# Fitting a nanobody to a TfoX N-terminal domain

The starting design is a 116-residue nanobody that sets its three binding loops (CDRs) and part of its framework against the strands and loops of an Actinomycetes TfoX N-terminal domain-containing protein. All structures and outcomes here are computed, not measured.

Target: MAYDEDLAGRVRESLGGVPDVTEKRMFGGLAFLVGGAMAVAVSGSGGLMVRCAPAVADQLVERDGVARMVMQGRELAGWVLVDPAVLHDEPGMDEYVAAGLAAARAA

Starting nanobody: EVQLVESGGGLVQPGRSLTLSCAASGFTISTAMVGWYRQAPGKQRELVAAIDFGGTNYADSVKGRFTISRDNAKNSIYLQMNSLRPEDTALYYCAALDLDRFKEYWGQGTQVTVSS

Predicted structure:
Amino acid sequence: MAYDEDLAGRVRESLGGVPDVTEKRMFGGLAFLVGGAMAVAVSGSGGLMVRCAPAVADQLVERDGVARMVMQGRELAGWVLVDPAVLHDEPGMDEYVAAGLAAARAA
Amino acid sequence: EVQLVESGGGLVQPGRSLTLSCAASGFTISTAMVGWYRQAPGKQRELVAAIDFGGTNYADSVKGRFTISRDNAKNSIYLQMNSLRPEDTALYYCAALDLDRFKEYWGQGTQVTVSS
Repeated sequence: MAYDEDLAGRVRESLGGVPDVTEKRMFGGLAFLVGGAMAVAVSGSGGLMVRCAPAVADQLVERDGVARMVMQGRELAGWVLVDPAVLHDEPGMDEYVAAGLAAARAA
Repeated sequence: EVQLVESGGGLVQPGRSLTLSCAASGFTISTAMVGWYRQAPGKQRELVAAIDFGGTNYADSVKGRFTISRDNAKNSIYLQMNSLRPEDTALYYCAALDLDRFKEYWGQGTQVTVSS
């Protein structure tokens, strides 16, 4: 039961320079909190969970490899799930992390 | 106001089975990630089994022996533990992450002791 440590390292680097970042293991994954609020998480089932405002989520899910997070057939308006396959370059990673950071700061 | 209450622990002989139950109140488990953790004496707490958006996950030490499940109608989470070994002796905790509220909840724990 393990999360993708390379992906976690890339998220950590993208958050380098952001004050008050903490990490918390959860359900086989790793959550990144900013100011005590969850921003993004590397899922134990694969992918990057990104907290985002509903309007931002509506835009992001039109991209290849980005979907609304679904639990038991119900969409969660405050989250998207990003496939690691579309996180292979830095501008992509930084954009999704920035969305999570913005949502955590607005919380 | 949110509670997770575990039950079903006890003293059992090696090779026997137990079912742990966790009743949730104050939130709906259907939109939560849920799991069972355990902590043996002198060891760090470890994830045993989880259900998230991608399915079920198990620690290697319990694969094939333990099964996590949930019953959304009863707002409850279960851990079926078969072929129990002395090494499974631990305090077992139910846990949930409510993704709508961004909050993690923990039960008080139920003791499982596997011994002759």

Numbering is sequential along each chain, with no antibody scheme. Target Phe27 sits among the binder's Met33, Tyr37, Leu47, Ala50, Ala95 and Leu97, and Tyr37 hydrogen-bonds to its backbone. CDR2 lies against target Ser45, while CDR3 reaches target Leu76 and Trp79. Each trial alters the current lead, the best binder so far.

## CDR2, CDR3 and the surroundings of target Phe27

Trial 1 puts alanine in place of Gly54 and valine in place of Leu99. With these swaps applied, predicted binding goes up. In CDR2, alanine rests against target Ser45 and Leu81, where glycine only grazed Ser45. In CDR3, valine keeps target Trp79 and gains Met38, but gives up Met71, Leu76 and a backbone hydrogen bond. Either change could improve the fit, and both join the current lead.

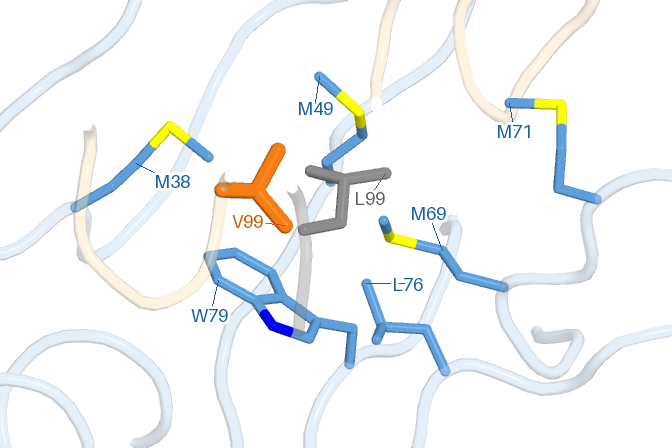
Valine (orange, new) in place of Leu99 (gray, old), with target residues including Met38, Leu76 and Trp79 in blue. Only one of the repeated predictions is pictured each time, with dashes for its possible hydrogen bonds; a bond that most other predictions lack is treated as absent in the text.

Trial 2 has threonine in place of Met33, isoleucine in place of Leu97 and glutamate in place of Asp100. Put simply, the binder is predicted to stick far less tightly. Glutamate adds a salt bridge to target Arg51, and isoleucine keeps leucine's partners. But the shorter threonine in CDR1 loses target Met26, and binder Tyr37 loses its hydrogen bond, which may outweigh the gain.

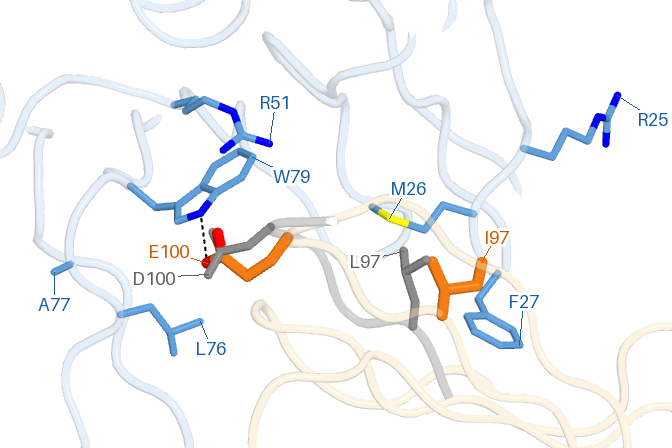
Glutamate in place of Asp100 and isoleucine in place of Leu97, with target Met26, Phe27 and Arg51.

Trial 3 enters glutamine in place of Gly35, threonine in place of Ala95 and tyrosine in place of Val99. The computed effect is strongly unfavorable. Glutamine and threonine hydrogen-bond to target Arg25 and Lys24, and tyrosine spreads across a hydrophobic patch. However, the pose shifts, and binder Met33 and Tyr37 leave target Phe27. Larger residues at 35 and 95 may crowd that ring out.

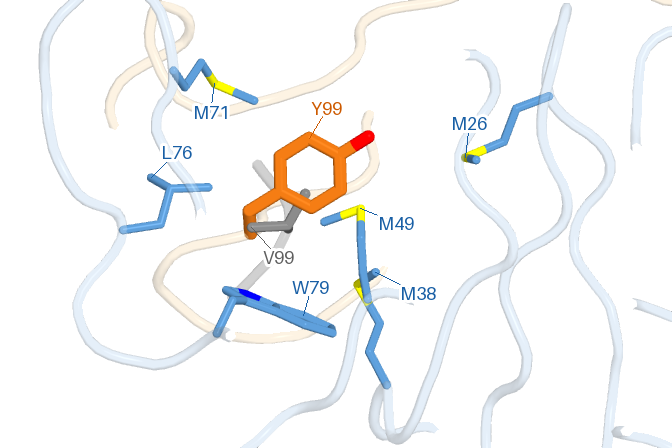
Tyrosine in place of Val99, with target Met38, Met49, Met71, Leu76 and Trp79.

## Between target Phe27 and the serines

Trial 4 uses threonine in place of Asp52, arginine in place of Thr56 and glycine in place of Ala96. Basically, this pushes predicted binding sharply downward. Aspartate's hydrogen bonds to target Ser43 and Ser45 vanish, as do backbone bonds from binder positions 55 and 56 to Ser45. Arginine finds no steady partner, so CDR2 seems to lose its anchoring.

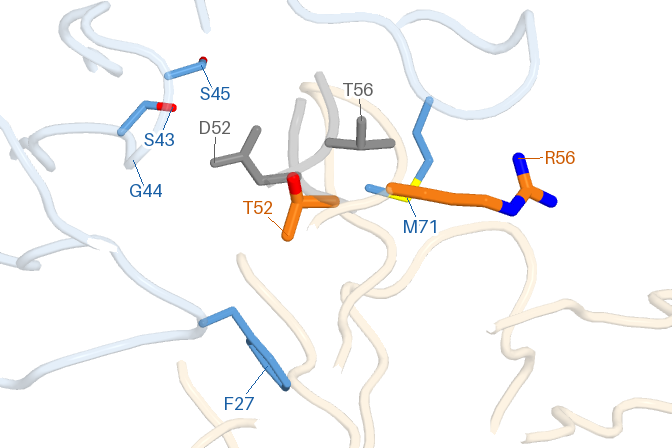
Threonine in place of Asp52 and arginine in place of Thr56, with target Ser43 and Ser45.

When trial 5 puts tyrosine in place of Gly35 and valine in place of Leu97, predicted affinity falls steeply. No reliable pose emerges, so contacts cannot explain it. Glycine lies beside target Phe27, where a tyrosine ring may not fit.

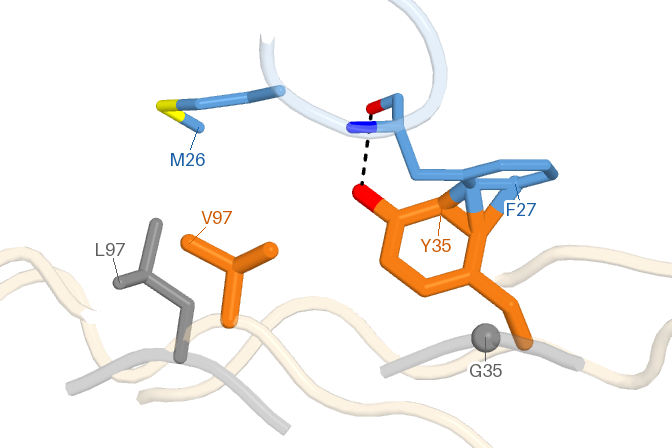
Valine in place of Leu97 and tyrosine in place of Gly35, with target Met26 and Phe27.

Trial 6 puts leucine in place of each of Val34, Asp52 and Asp100. Think of it as a major downgrade to modelled binding. Leu52 touches target Phe27 and Ser45, and Leu100 touches target Leu76. Gone are the aspartates' hydrogen bonds to the target serines, Arg51 and Trp79, and greasy contact appears a poor substitute.

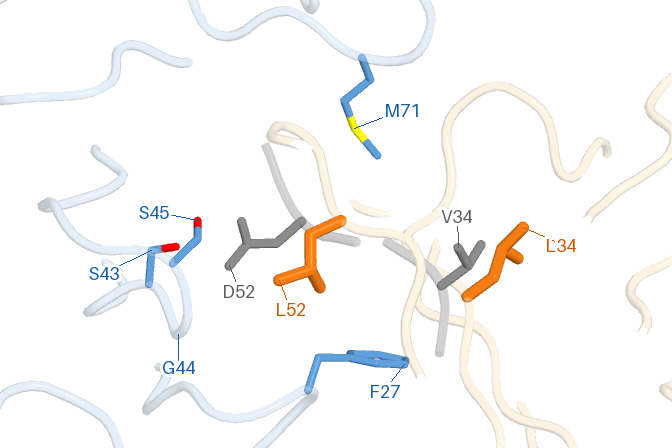
Leucine in place of Asp52 and Val34, with target Phe27, Ser43 and Ser45.

If threonine goes in place of Asp52 and valine in place of Leu97, as in trial 7, expected binding goes far down. Threonine leans on target Phe27 without bonding to the serines, and valine falls short of target Met26. Either loss could be responsible.

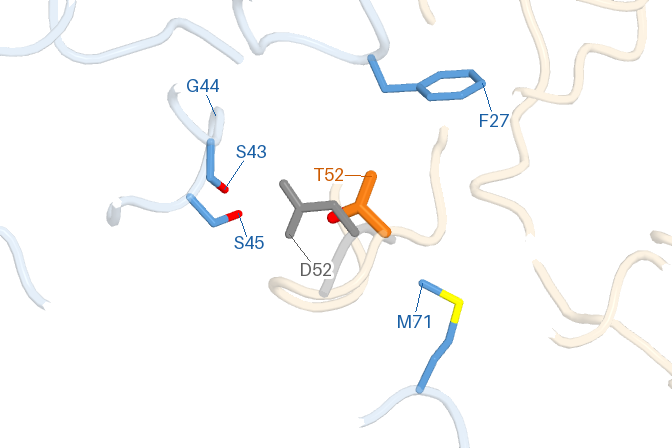
Threonine in place of Asp52, with target Phe27, Ser43 and Ser45.

Trial 8 has leucine in place of Asp52 and tyrosine in place of Gly55. In short, the predicted grip is much weaker. Tyrosine covers target Ser45 and Leu81, but binder Ala54 loses those same partners. Both swapped positions forfeit their hydrogen bonds to the serines, a likely source of the cost.

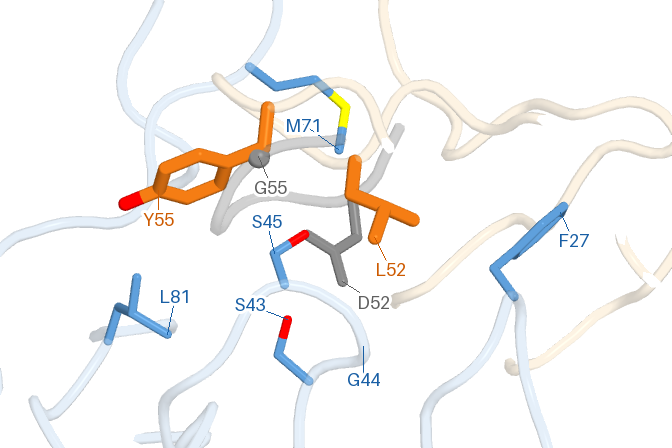
Leucine in place of Asp52 and tyrosine in place of Gly55, with target Ser43, Ser45 and Leu81.

Trial 9 enters valine in place of Ala32 and phenylalanine in place of Leu97. The predicted effect is unfavorable. Valine stays peripheral, and phenylalanine meets target Met26 and Phe27 just as leucine did. Its bulk may nudge CDR3, since binder Asp100 loses its backbone bond to target Arg51 and binder Phe102 leaves target Ala31.

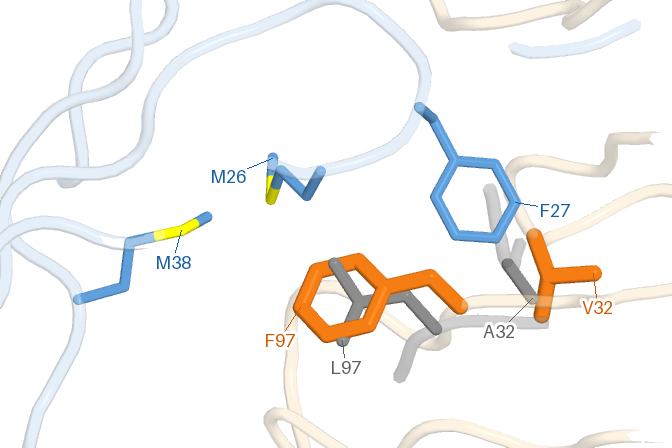
Phenylalanine in place of Leu97 and valine in place of Ala32, with target Met26, Phe27 and Met38.

Trial 10, with glutamine in place of both Ala54 and Gly55, pushes computed binding downward. Position 54 loses target Ser45 and Leu81, while position 55 still touches Ser45 but drops its backbone bond. This turn seems to sit too close to the target for long side chains.

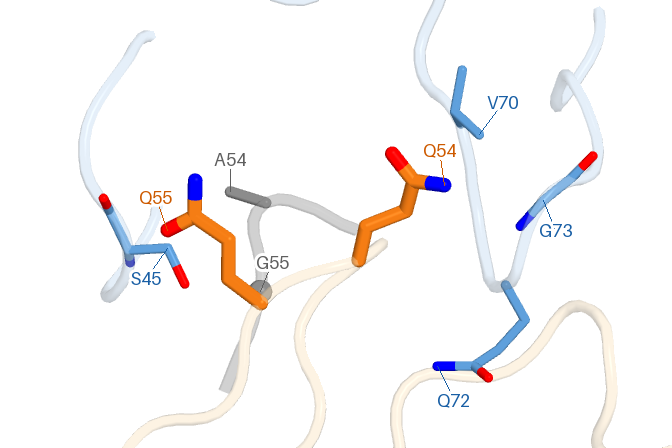
Glutamine in place of Ala54 and Gly55, with target Ser45, Val70 and Gln72, the old binder laid onto the new pose.

When trial 11 puts tryptophan in place of Asp52 and leucine in place of Val99, expected affinity falls a long way. Tryptophan makes broad contact and bonds to the backbone of target Phe27, yet the serine bonds disappear. Leucine merely restores the starting residue, so suspicion falls mainly on position 52.

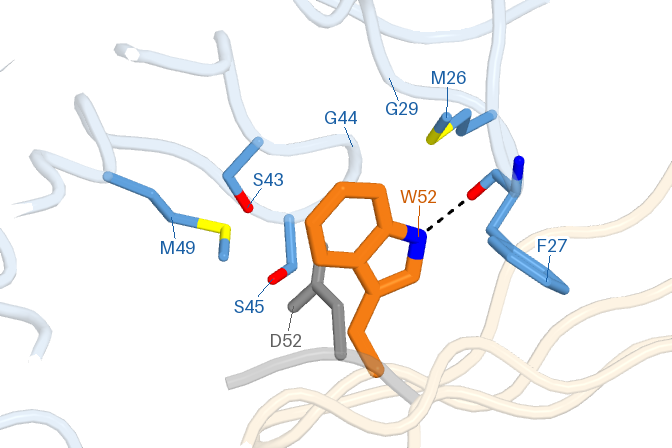
Tryptophan in place of Asp52, with target Phe27, Ser43, Ser45 and Met49.

## CDR1 and its neighbors

Trial 12 puts serine in place of both Val34 and Thr56. Think of it as roughly neutral for predicted binding. Position 34 hardly meets the target either way. Position 56 loses its backbone bond to target Ser45, perhaps offset by a new bond from binder Asn57 to target Phe27. The swaps are not kept.

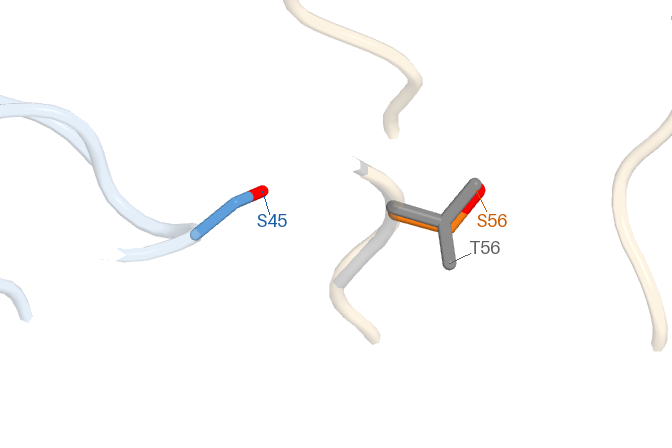
Serine in place of Thr56, with target Ser45.

Trial 13 applies serine in place of Gly35 and leucine in place of Glu104, and modelled binding goes down sharply. Both new residues press on target Phe27, where the old ones scarcely touched the target. Binder Tyr37 loses its hydrogen bond, suggesting that the added contact disturbs how Phe27 sits.

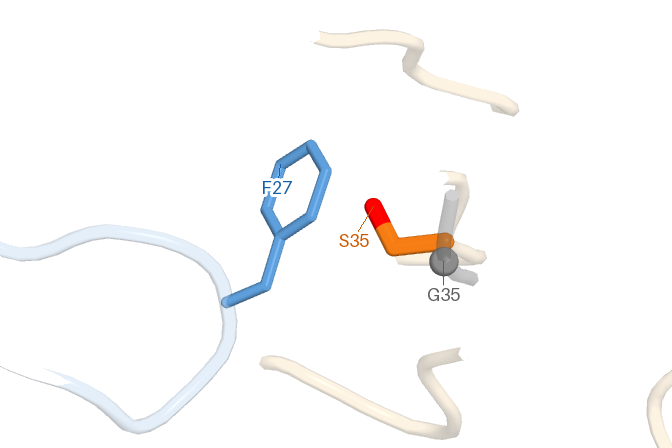
Serine in place of Gly35, with target Phe27.

Trial 14 has tryptophan in place of Ser30 and methionine in place of Phe53. Put simply, the binder is predicted to stick about as before. Flexible methionine keeps phenylalanine's hydrophobic partners and adds target Trp79. The new tryptophan engages target Gln72 and Arg74, but binder Ala54 and Arg70 shed contacts, possibly cancelling the gains. The current lead stands.

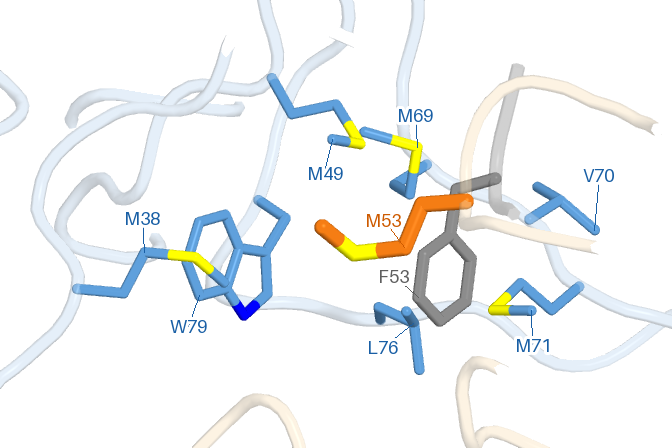
Methionine in place of Phe53, with target Met49, Met69, Met71, Leu76 and Trp79.

Trial 15 enters glycine in place of Thr31, isoleucine in place of Met33 and asparagine in place of Asp100. The computed effect is favorable. Isoleucine holds target Met26 and Phe27 and adds Met49. It branches like the threonine of trial 2 but is larger and nonpolar, which plausibly suits these neighbors. Asparagine preserves aspartate's hydrogen bonds without the charge, glycine stays marginal, and framework Arg70 gains a backbone bond to target Gln72. No swap can be credited alone, and all three join the current lead.

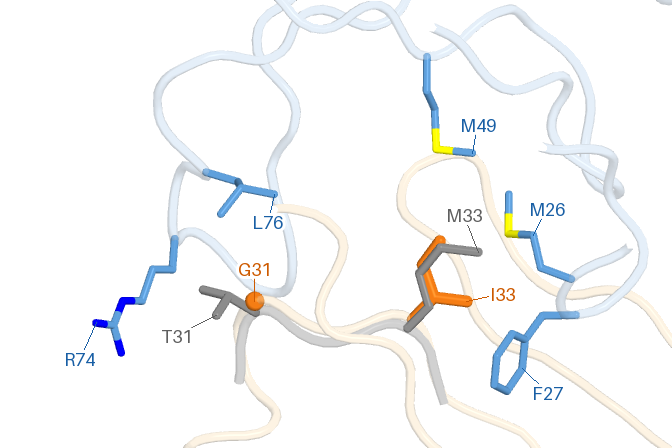
Isoleucine in place of Met33 and glycine in place of Thr31, with target Met26, Phe27, Met49 and Leu76.

## Across the target's methionine-rich face

Trial 16 uses glutamate in place of Phe53 and valine in place of Ala95. Basically, this pushes predicted binding downward. Glutamate bonds to target Ser43 but abandons target Val70, Met71 and Leu76, a nonpolar patch that probably disfavors a charge. Valine still touches target Phe27, though its size may contribute, as binder Ala50 loses that ring.

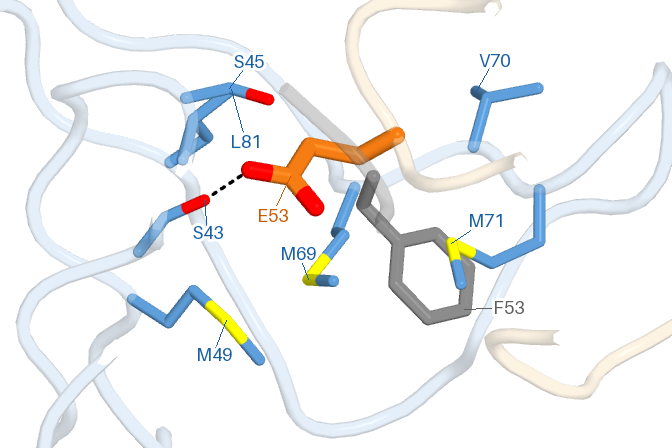
Glutamate in place of Phe53, with target Ser43, Met69, Val70 and Met71.

When trial 17 puts phenylalanine in place of Val34, threonine in place of Gly55 and glutamate in place of Ala96, predicted affinity falls steeply. Threonine still bonds to target Ser45, and glutamate contributes little contact. Phenylalanine reaches target Gln72, while binder Tyr37 loses its hydrogen bond and binder Ile33 leaves target Met49. The added bulk may rearrange CDR1.

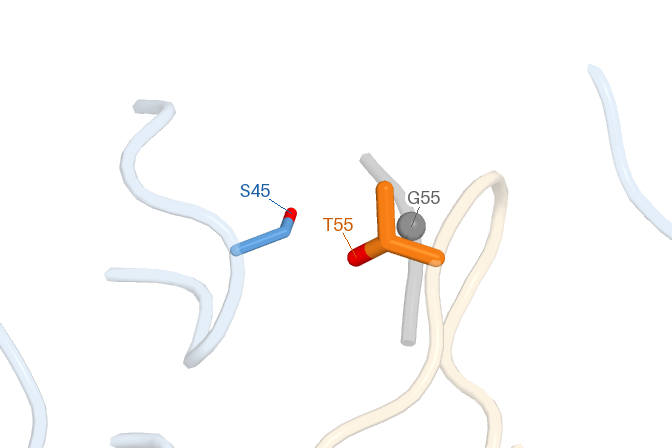
Threonine in place of Gly55, with target Ser45.

Trial 18 puts tryptophan in place of Leu97 and leucine in place of Phe102. Think of it as a large downgrade to expected binding. Tryptophan adds target Lys24, but where phenylalanine spanned target Lys24, Ala31, Leu33 and Met38, leucine retains only Leu33. Lost coverage at 102 and crowding at 97 are both plausible causes.

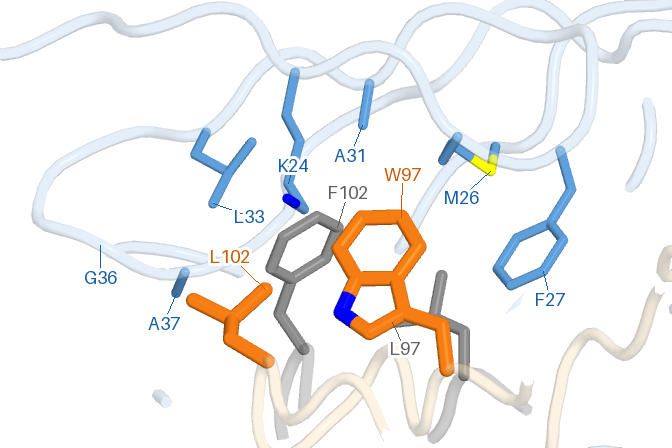
Leucine in place of Phe102 and tryptophan in place of Leu97, with target Lys24, Met26, Phe27 and Leu33.

## What this target wants

The best design comes from trial 15 and is predicted to bind far better than the start. It carries Gly31, Ile33, Ala54, Val99 and Asn100.

Final nanobody: EVQLVESGGGLVQPGRSLTLSCAASGFTISGAIVGWYRQAPGKQRELVAAIDFAGTNYADSVKGRFTISRDNAKNSIYLQMNSLRPEDTALYYCAALDVNRFKEYWGQGTQVTVSS

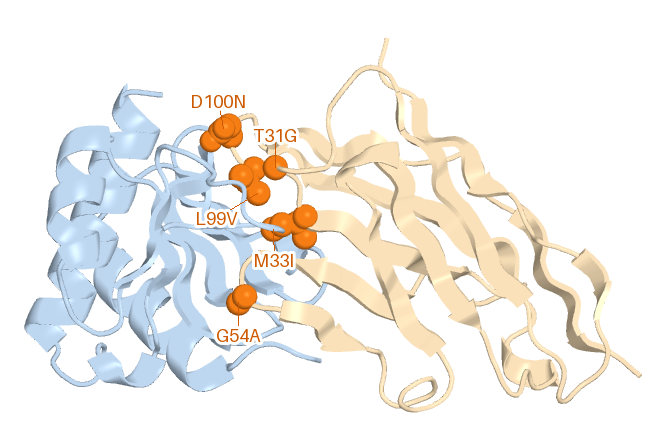
The final complex, with the target pale blue, the binder pale orange and side chains that differ from the start as orange spheres.

The swaps came in groups, so preferences at single positions are inferences. The predictions favor a snug nonpolar cradle for target Phe27, built from binder Ile33, Tyr37, Leu47, Ala50, Ala95 and Leu97, with Gly35 leaving room. Every variant that loses Tyr37's hydrogen bond fares far worse.

In CDR2, they favor aspartate at 52 facing the target serines, small residues at 54 and 55, and phenylalanine or perhaps methionine at 53 against the target's methionines. In CDR3, they favor compact valine at 99, asparagine or aspartate at 100 bonding to target Arg51 and Trp79, and a broad aromatic ring at 102.

They argue against enlarging binder positions 35 or 95, resizing Leu97, putting a charge at 53, or trading Asp52's hydrogen bonds for extra hydrophobic contact.